# Reading a nanobody interface on the ribonuclease P protein

A phenylalanine projects from a helix of the target, next to a strand whose backbone is open to hydrogen bonding, and arginines and lysines flank the site. The target is the protein component of ribonuclease P from Gammaproteobacteria, and the binder is a 123-residue nanobody.

Target sequence: MDLGFGRQYRLLTPAHFKRVFDGATCKASGPGILLLARHNDLEHARLGLVIARKSVRHAVDRNRIKRVARESFRHTRAELGNIDIVVLARKGLGELDSAALHTLYGQLWRRLIKAADKHSSRTTGHP

Starting nanobody: QLQLVESGGGLVQAGGSLRLSCTASGFTYTMGWFRQGPGKEREFVASISIDGIDINYADSVKGRFTISRDNAKNTLYLQMNSLKSEDTAVYYCAAEEFTYSDGTLEVSGFFYWGKGTRVTVSS

Computed backbone of the complex, before any changes:
Amino acid sequence: MDLGFGRQYRLLTPAHFKRVFDGATCKASGPGILLLARHNDLEHARLGLVIARKSVRHAVDRNRIKRVARESFRHTRAELGNIDIVVLARKGLGELDSAALHTLYGQLWRRLIKAADKHSSRTTGHP
Amino acid sequence: QLQLVESGGGLVQAGGSLRLSCTASGFTYTMGWFRQGPGKEREFVASISIDGIDINYADSVKGRFTISRDNAKNTLYLQMNSLKSEDTAVYYCAAEEFTYSDGTLEVSGFFYWGKGTRVTVSS
């Protein structure tokens, strides 16, 4: 399970993050959180997180947000397809416990999958 | 490092409008505008997060100024309407510092600053 989140499944540089921000084609939002996604030219999805200390003040809360995001992503990665995803943590997200975070991430992944399928059907990537 | 270049300042009559722009040389998260009037301390004007959702204004400009950004162009804007003589200042573009570790960008306070653009509002 931990081997399923190696470096190839992570956004590794600020440039990787910028690419998503510059041209995200899919979004999903919830309380204290926004997901942005953009098609990539890889054979799998990638995950990155952005956390502002002013939005999530305590390190323990930031660590829980990251850990649950990565765990939830690993379980859904195969269904997400070829997209780069940025999770933006905003005010309020740090108040959620692990169970609430798992529920929230699951809902957001499903919305991204649905949005990415519609976008792919509208472009040239469809057969 | 990250460079911020402001433009759009100038001389304008009270009641008029100006639009400021700021181009960033690279990735930013929260960007903002600050200003420093004659004999005054630098003060916050407005800020906007990268997703465009966390927007804040100083009380003195609320309702008259609008902050926005175009992430594809790395550009921040400030539309200033109903200008008053009290708005005369050098306006500075600012961006938050971040660090990257293990797939996460952690963002801290405003650290990067442009050189400023002068706005003069005549009565």

Every structure and outcome here comes from prediction, not from measurement. Residues are numbered sequentially along each chain, without an antibody numbering scheme. Each step compares a variant with the parent sequence, meaning the best design so far.

## 1. I50L

Q: Consider I50L. Does it raise, lower, or preserve binding to the target?

A: It is predicted to preserve it. Binder Ile50 rests against Phe21 on the target helix, and leucine, equally large and nonpolar, does the same. Binder Glu106 loses its salt bridge to target Arg53 at no evident cost. The parent sequence stays.

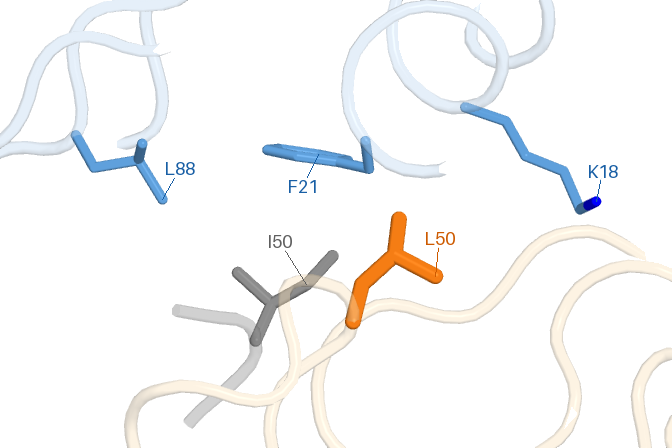
I50L beside target Lys18, Phe21 and Leu88, with the old side chain gray, the new one orange and target residues blue. Throughout, dashed lines are the polar contacts of just the one model drawn; some don't hold up in repeat predictions, and the text doesn't count them.

## 2. I53E and L105W

Q: I need a binder at least as good as the parent sequence. Does I53E with L105W clear that bar?

A: No, its predicted binding falls short. Binder Leu105 sits against target Phe17 and Val50. Tryptophan keeps the backbone hydrogen bonds to the target strand but trades Val50 for Thr13 and Pro14, while binder Tyr100 loses contact with target Leu11, Leu12 and Phe17. Binder position 53 merely goes from grazing target Arg90 to grazing Lys27. Crowding by the large ring is plausible, though neither mutation is tested alone. Both are dropped.

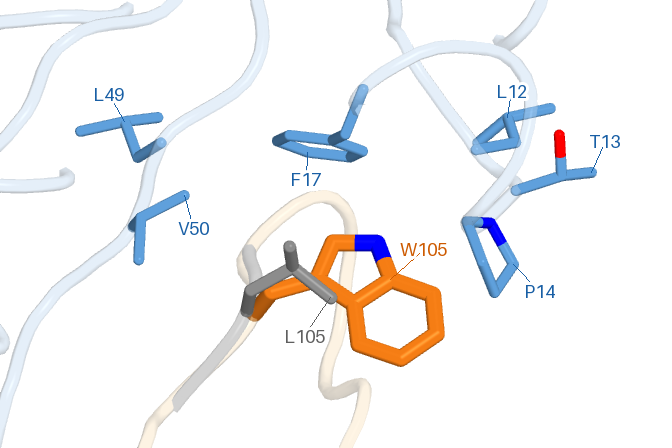
L105W among target Thr13, Pro14, Phe17 and Val50.

## 3. D51L

Q: Could D51L weaken the interaction with the target?

A: Unlikely; it is predicted to strengthen it. Binder Asp51 touches target Leu34 and forms a salt bridge with Arg90. Leucine instead meets target Phe21 and Leu36, and binder Asp54 takes over the bridge. The design thus seems to cover a nonpolar patch without leaving Arg90 unpaired, although binder Glu106 lets go of target Arg53. D51L joins the parent sequence.

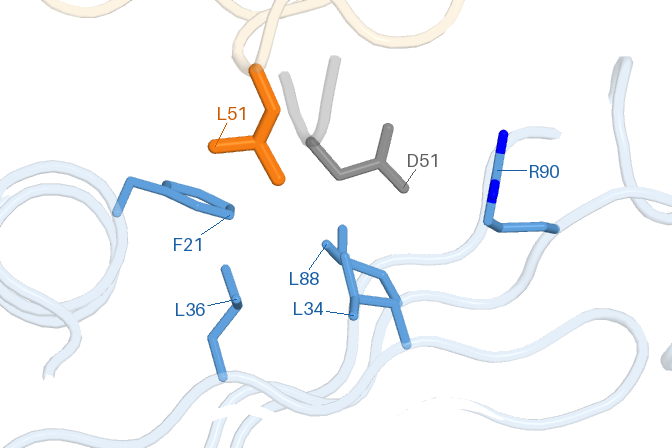
D51L with target Phe21, Leu34, Leu36 and Arg90.

## 4. Y100R

Q: If we introduce Y100R, should we expect the binder to improve?

A: No, expect no meaningful change. In the current parent sequence, Tyr100, in the nanobody's long third binding loop, leans only on target Pro14. Arginine keeps that contact and adds a hydrogen bond to the backbone of target Leu12. Such a bond may gain little because it replaces bonds to water. Tyrosine stays.

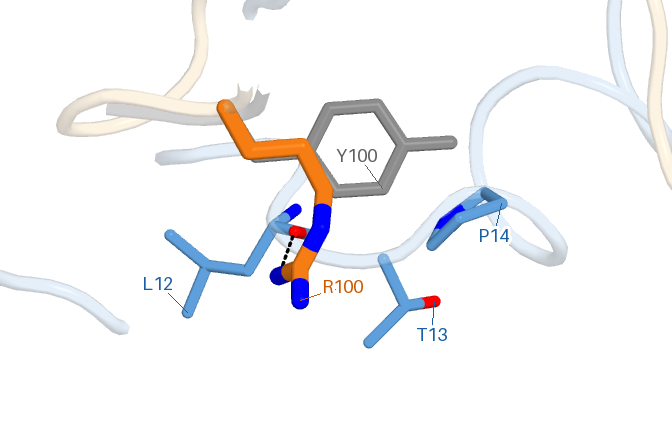
Y100R near target Leu12, Thr13 and Pro14.

## 5. T104A

Q: Does T104A hurt or help binding to the target?

A: Neither, by prediction. Binder Thr104 touches target Leu49, Ile51 and Lys66 and hydrogen-bonds to Arg70. Alanine retains only the Lys66 contact, which suggests that the threonine contributes less than its many neighbors imply. The mutation is not carried forward.

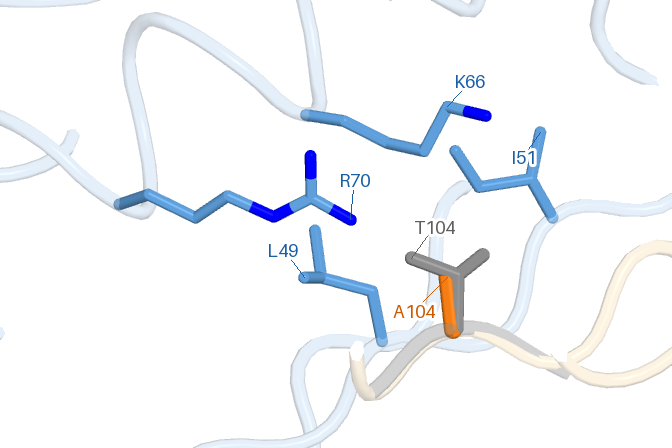
T104A with target Leu49, Ile51, Lys66 and Arg70.

## 6. V107M

Q: Can you tell me how binding shifts, if at all, with V107M?

A: Predicted binding hardly shifts. Like binder Val107, methionine lies against target Ala52 and pairs its backbone with those of target Ile51 and Arg53. Elsewhere, gains and losses may cancel: binder Tyr29 reaches target Phe21 and binder Asp102 bridges to target Arg70, while binder Glu96 loses target Lys54. The parent sequence keeps valine.

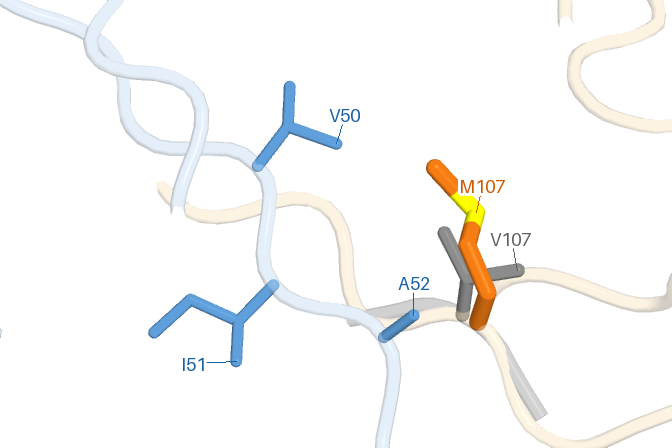
V107M alongside target Val50, Ile51 and Ala52.

## 7. V107K

Q: Consider V107K at the same position. Does it raise, lower, or preserve binding?

A: It lowers predicted binding sharply. Lysine still touches target Ala52 and bonds to the Ile51 backbone, but the backbone bond to Arg53 is gone. Binder Tyr29 and Glu96 change just as they do with methionine, so they are unlikely to explain the drop. More probably, a positive charge near target Arg53 and Lys54 unsettles this end of the strand pairing. Valine stays.

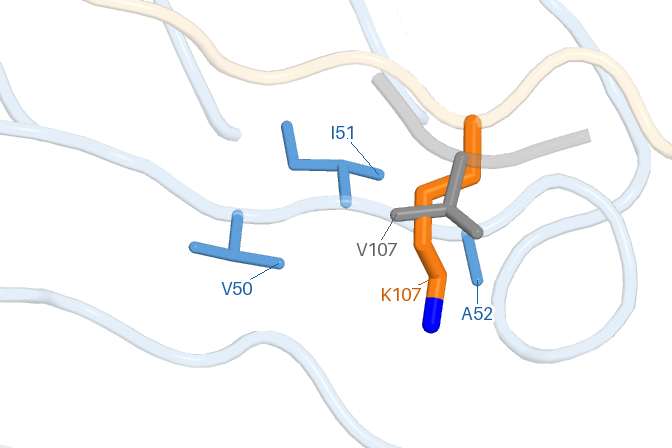
V107K alongside target Val50, Ile51 and Ala52.

## 8. Y100L

Q: I need to match the parent sequence at least. Does Y100L clear that bar?

A: Yes, and it is predicted to surpass it. Where binder Tyr100 reaches only target Pro14, leucine nestles against Leu12, Thr13, Pro14 and Phe17. Its compact, branched side chain appears to fit the junction of loop and helix more closely than tyrosine or arginine does. Y100L joins D51L in the parent sequence.

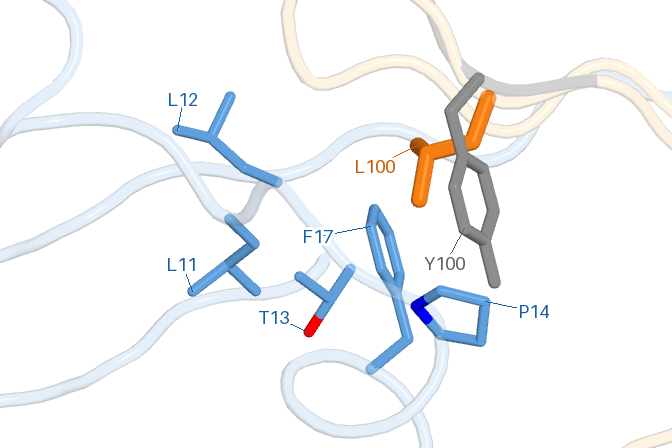
Y100L with target Leu12, Thr13, Pro14 and Phe17.

## 9. E96D

Q: Could E96D weaken the interaction?

A: Unlikely; it is expected to stay similar. Binder Glu96 forms a salt bridge with target Lys54, whereas aspartate, one carbon shorter, makes no lasting contact. This bridge to a loop lysine therefore seems dispensable. The parent sequence is unchanged.

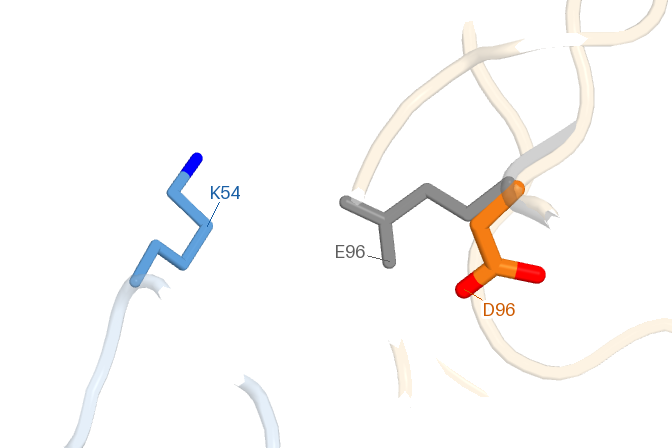
E96D near target Lys54.

## 10. F98T and F111E

Q: If we introduce F98T and F111E together, should we expect improvement?

A: No, expect about the same binding. Binder Phe98 touches target Pro14, and threonine gives that up. Binder position 111 has no stable target contact with either side chain. The Phe98 contact looks minor, perhaps because binder Leu100 also covers Pro14, although the paired mutations could mask each other. Neither is kept.

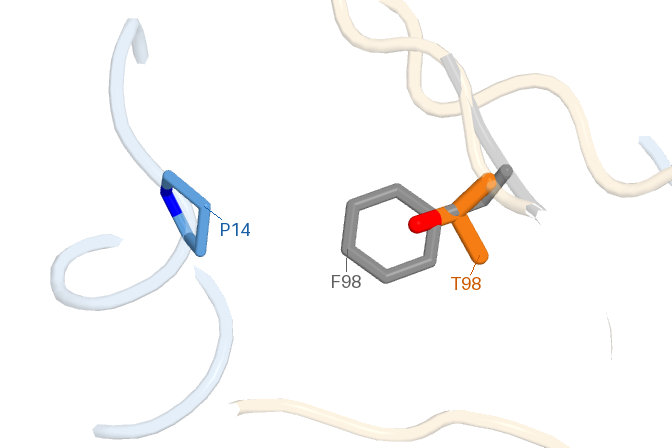
F98T near target Pro14.

## 11. D102G and G103I

Q: Do D102G and G103I together hurt or help binding?

A: They are predicted to hurt. Binder Asp102 has a salt bridge to target Arg10 and a backbone hydrogen bond to Arg70; glycine loses both and only brushes Leu11 and Leu12. Binder Ile103 keeps the backbone bond that Gly103 makes to target Leu49 and adds packing against Phe5, Arg10, Leu47, Leu49 and Arg70. Yet binder Leu100 loses target Pro14, and binder Glu106 loses target Arg62. Lost charge pairs and a displaced loop may outweigh the new packing, but the two mutations cannot be separated. Both are dropped.

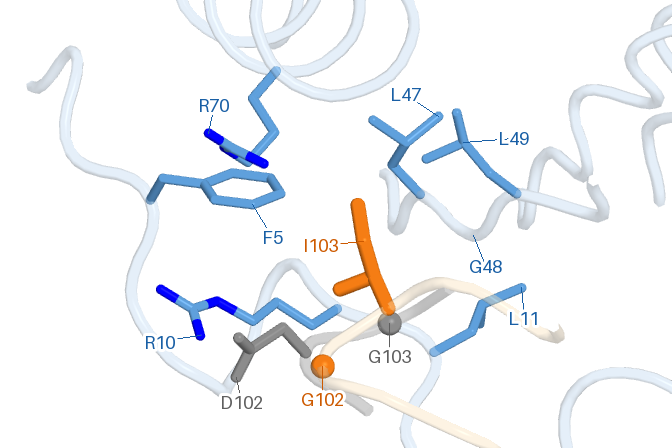
D102G and G103I among target Phe5, Arg10, Leu47, Leu49 and Arg70.

## 12. S49T and E97K

Q: How does binding shift, if at all, with S49T and E97K?

A: It shifts upward in the prediction. Neither binder position makes a lasting contact with the target before or after, so the contacts do not explain the gain, and neither mutation can take the credit alone. Both enter the parent sequence.

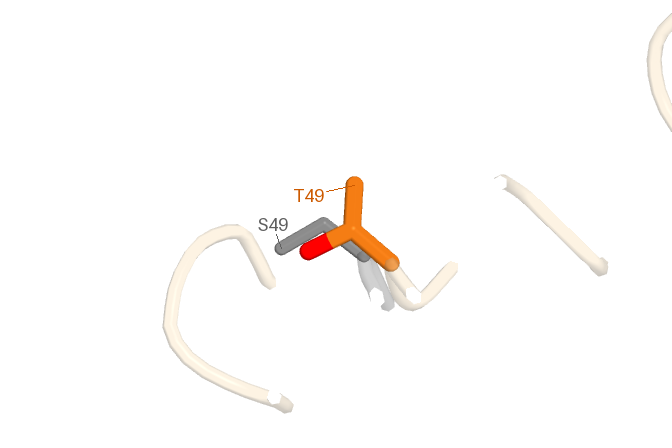
S49T, with no target residue close enough to be drawn.

## 13. L100D and L105V

Q: Consider L100D with L105V. Does the pair raise, lower, or preserve binding?

A: It lowers predicted binding greatly. Binder Asp100 only skims target Leu12, giving up leucine's packing there and on Thr13, Pro14 and Phe17. Binder Val105 keeps the same partners and backbone bonds as Leu105, while binder Glu96 loses target Lys54. Putting a charge where nonpolar packing fits is the likelier cause, though the smaller valine may contribute. Both leucines stay.

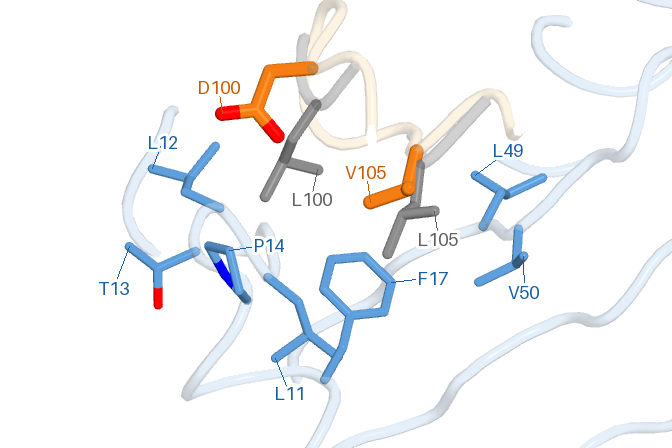
L100D and L105V with target Leu12, Pro14, Phe17, Leu49 and Val50.

## 14. L100W

Q: I need a binder no worse than the parent sequence. Does L100W qualify?

A: No, it is predicted to fall far short. Tryptophan hydrogen-bonds to the backbone of target Leu12 but loses all the packing of binder Leu100, including the Pro14 contact that tyrosine and arginine manage. Its rigid double ring probably cannot settle here, so shape seems to matter as well as hydrophobicity. Leucine stays.

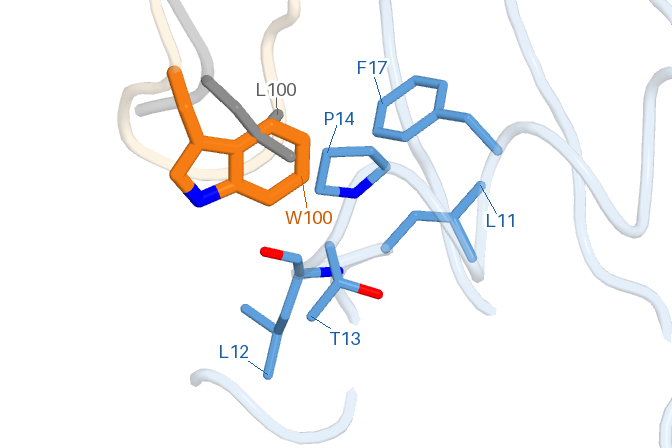
L100W with target Leu12, Thr13, Pro14 and Phe17.

## 15. L105R

Q: Could L105R weaken the interaction?

A: Yes, a large weakening is predicted. Binder Leu105 lies against target Phe17 and Val50 and pairs its backbone with target Leu49 and Ile51. With arginine, the complex cannot be modelled reliably, so there are no new contacts to read. A positive charge is plausibly a poor match for a nonpolar spot on an already basic surface. The mutation is dropped.

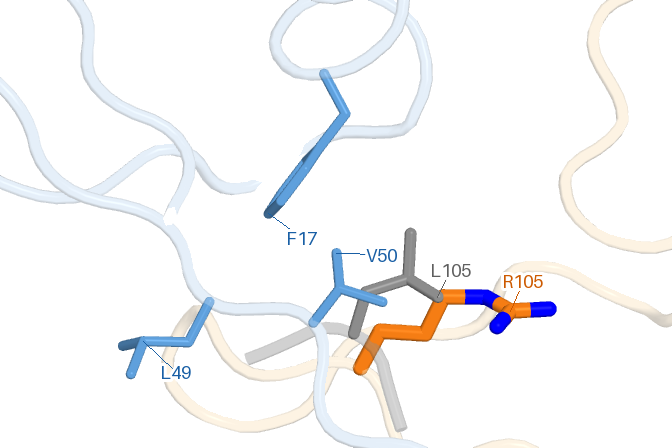
L105R with target Phe17, Leu49 and Val50.

## 16. Y29L

Q: If we introduce Y29L, should we expect the binder to improve?

A: No, expect little difference. Binder Tyr29, in the first binding loop, touches target Phe21, Val50 and Leu88, and leucine keeps only Phe21. Meanwhile, binder Val107 gains packing on target Ile51, and binder Phe98 leaves target Pro14. The tyrosine's wider reach appears optional. The parent sequence is unchanged.

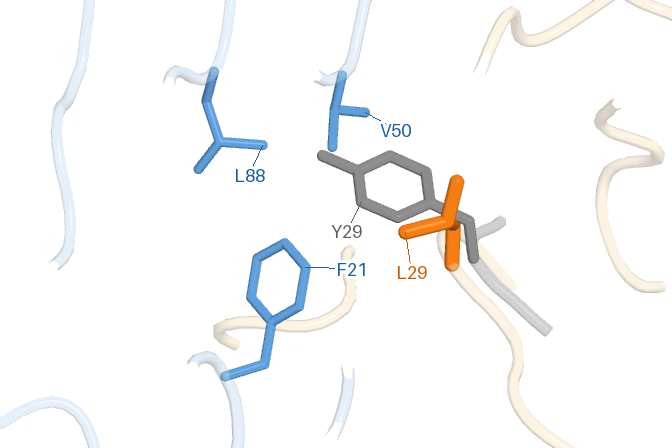
Y29L with target Phe21, Val50 and Leu88.

## What this target wants

The best design of the series carries S49T, D51L, E97K and Y100L. It is predicted to bind far better than the start, and its interface is modelled with confidence.

Final nanobody: QLQLVESGGGLVQAGGSLRLSCTASGFTYTMGWFRQGPGKEREFVASITILGIDINYADSVKGRFTISRDNAKNTLYLQMNSLKSEDTAVYYCAAEKFTLSDGTLEVSGFFYWGKGTRVTVSS

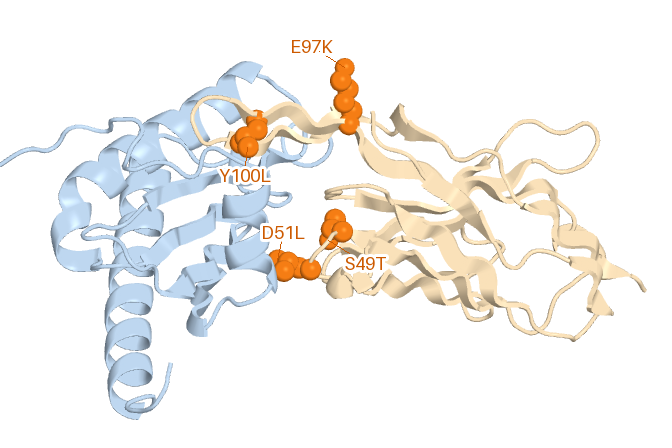
The final complex, with the target pale blue, the binder pale orange and the side chains that differ from the start as orange spheres.

The predictions favor a binder loop that pairs its backbone, at Gly103, Leu105 and Val107, with target Leu49, Ile51 and Arg53. They favor leucine at binder positions 100 and 105, around target Phe17, and at position 51, against target Phe21, Leu36 and Leu88. Position 107 suits an uncharged side chain such as valine or methionine.

Around this core, acidic binder residues meet the target's positive charges: Asp54 pairs with Arg90, Asp102 with Arg10, and Glu106 with Arg53, Arg62 and Lys66, although no step isolates their value. Binder positions 29, 50, 96, 98, 104 and 111 tolerate the substitutions tried, and Thr49 with Lys97 is favored without steady contact.

The predictions disfavor positive charge at binder positions 105 and 107 and tryptophan at 100. On the weaker evidence of paired mutations, they also argue against aspartate at 100, tryptophan at 105, and replacing Asp102 and Gly103 together. Overall, they favor close-fitting nonpolar side chains around an intact strand pairing.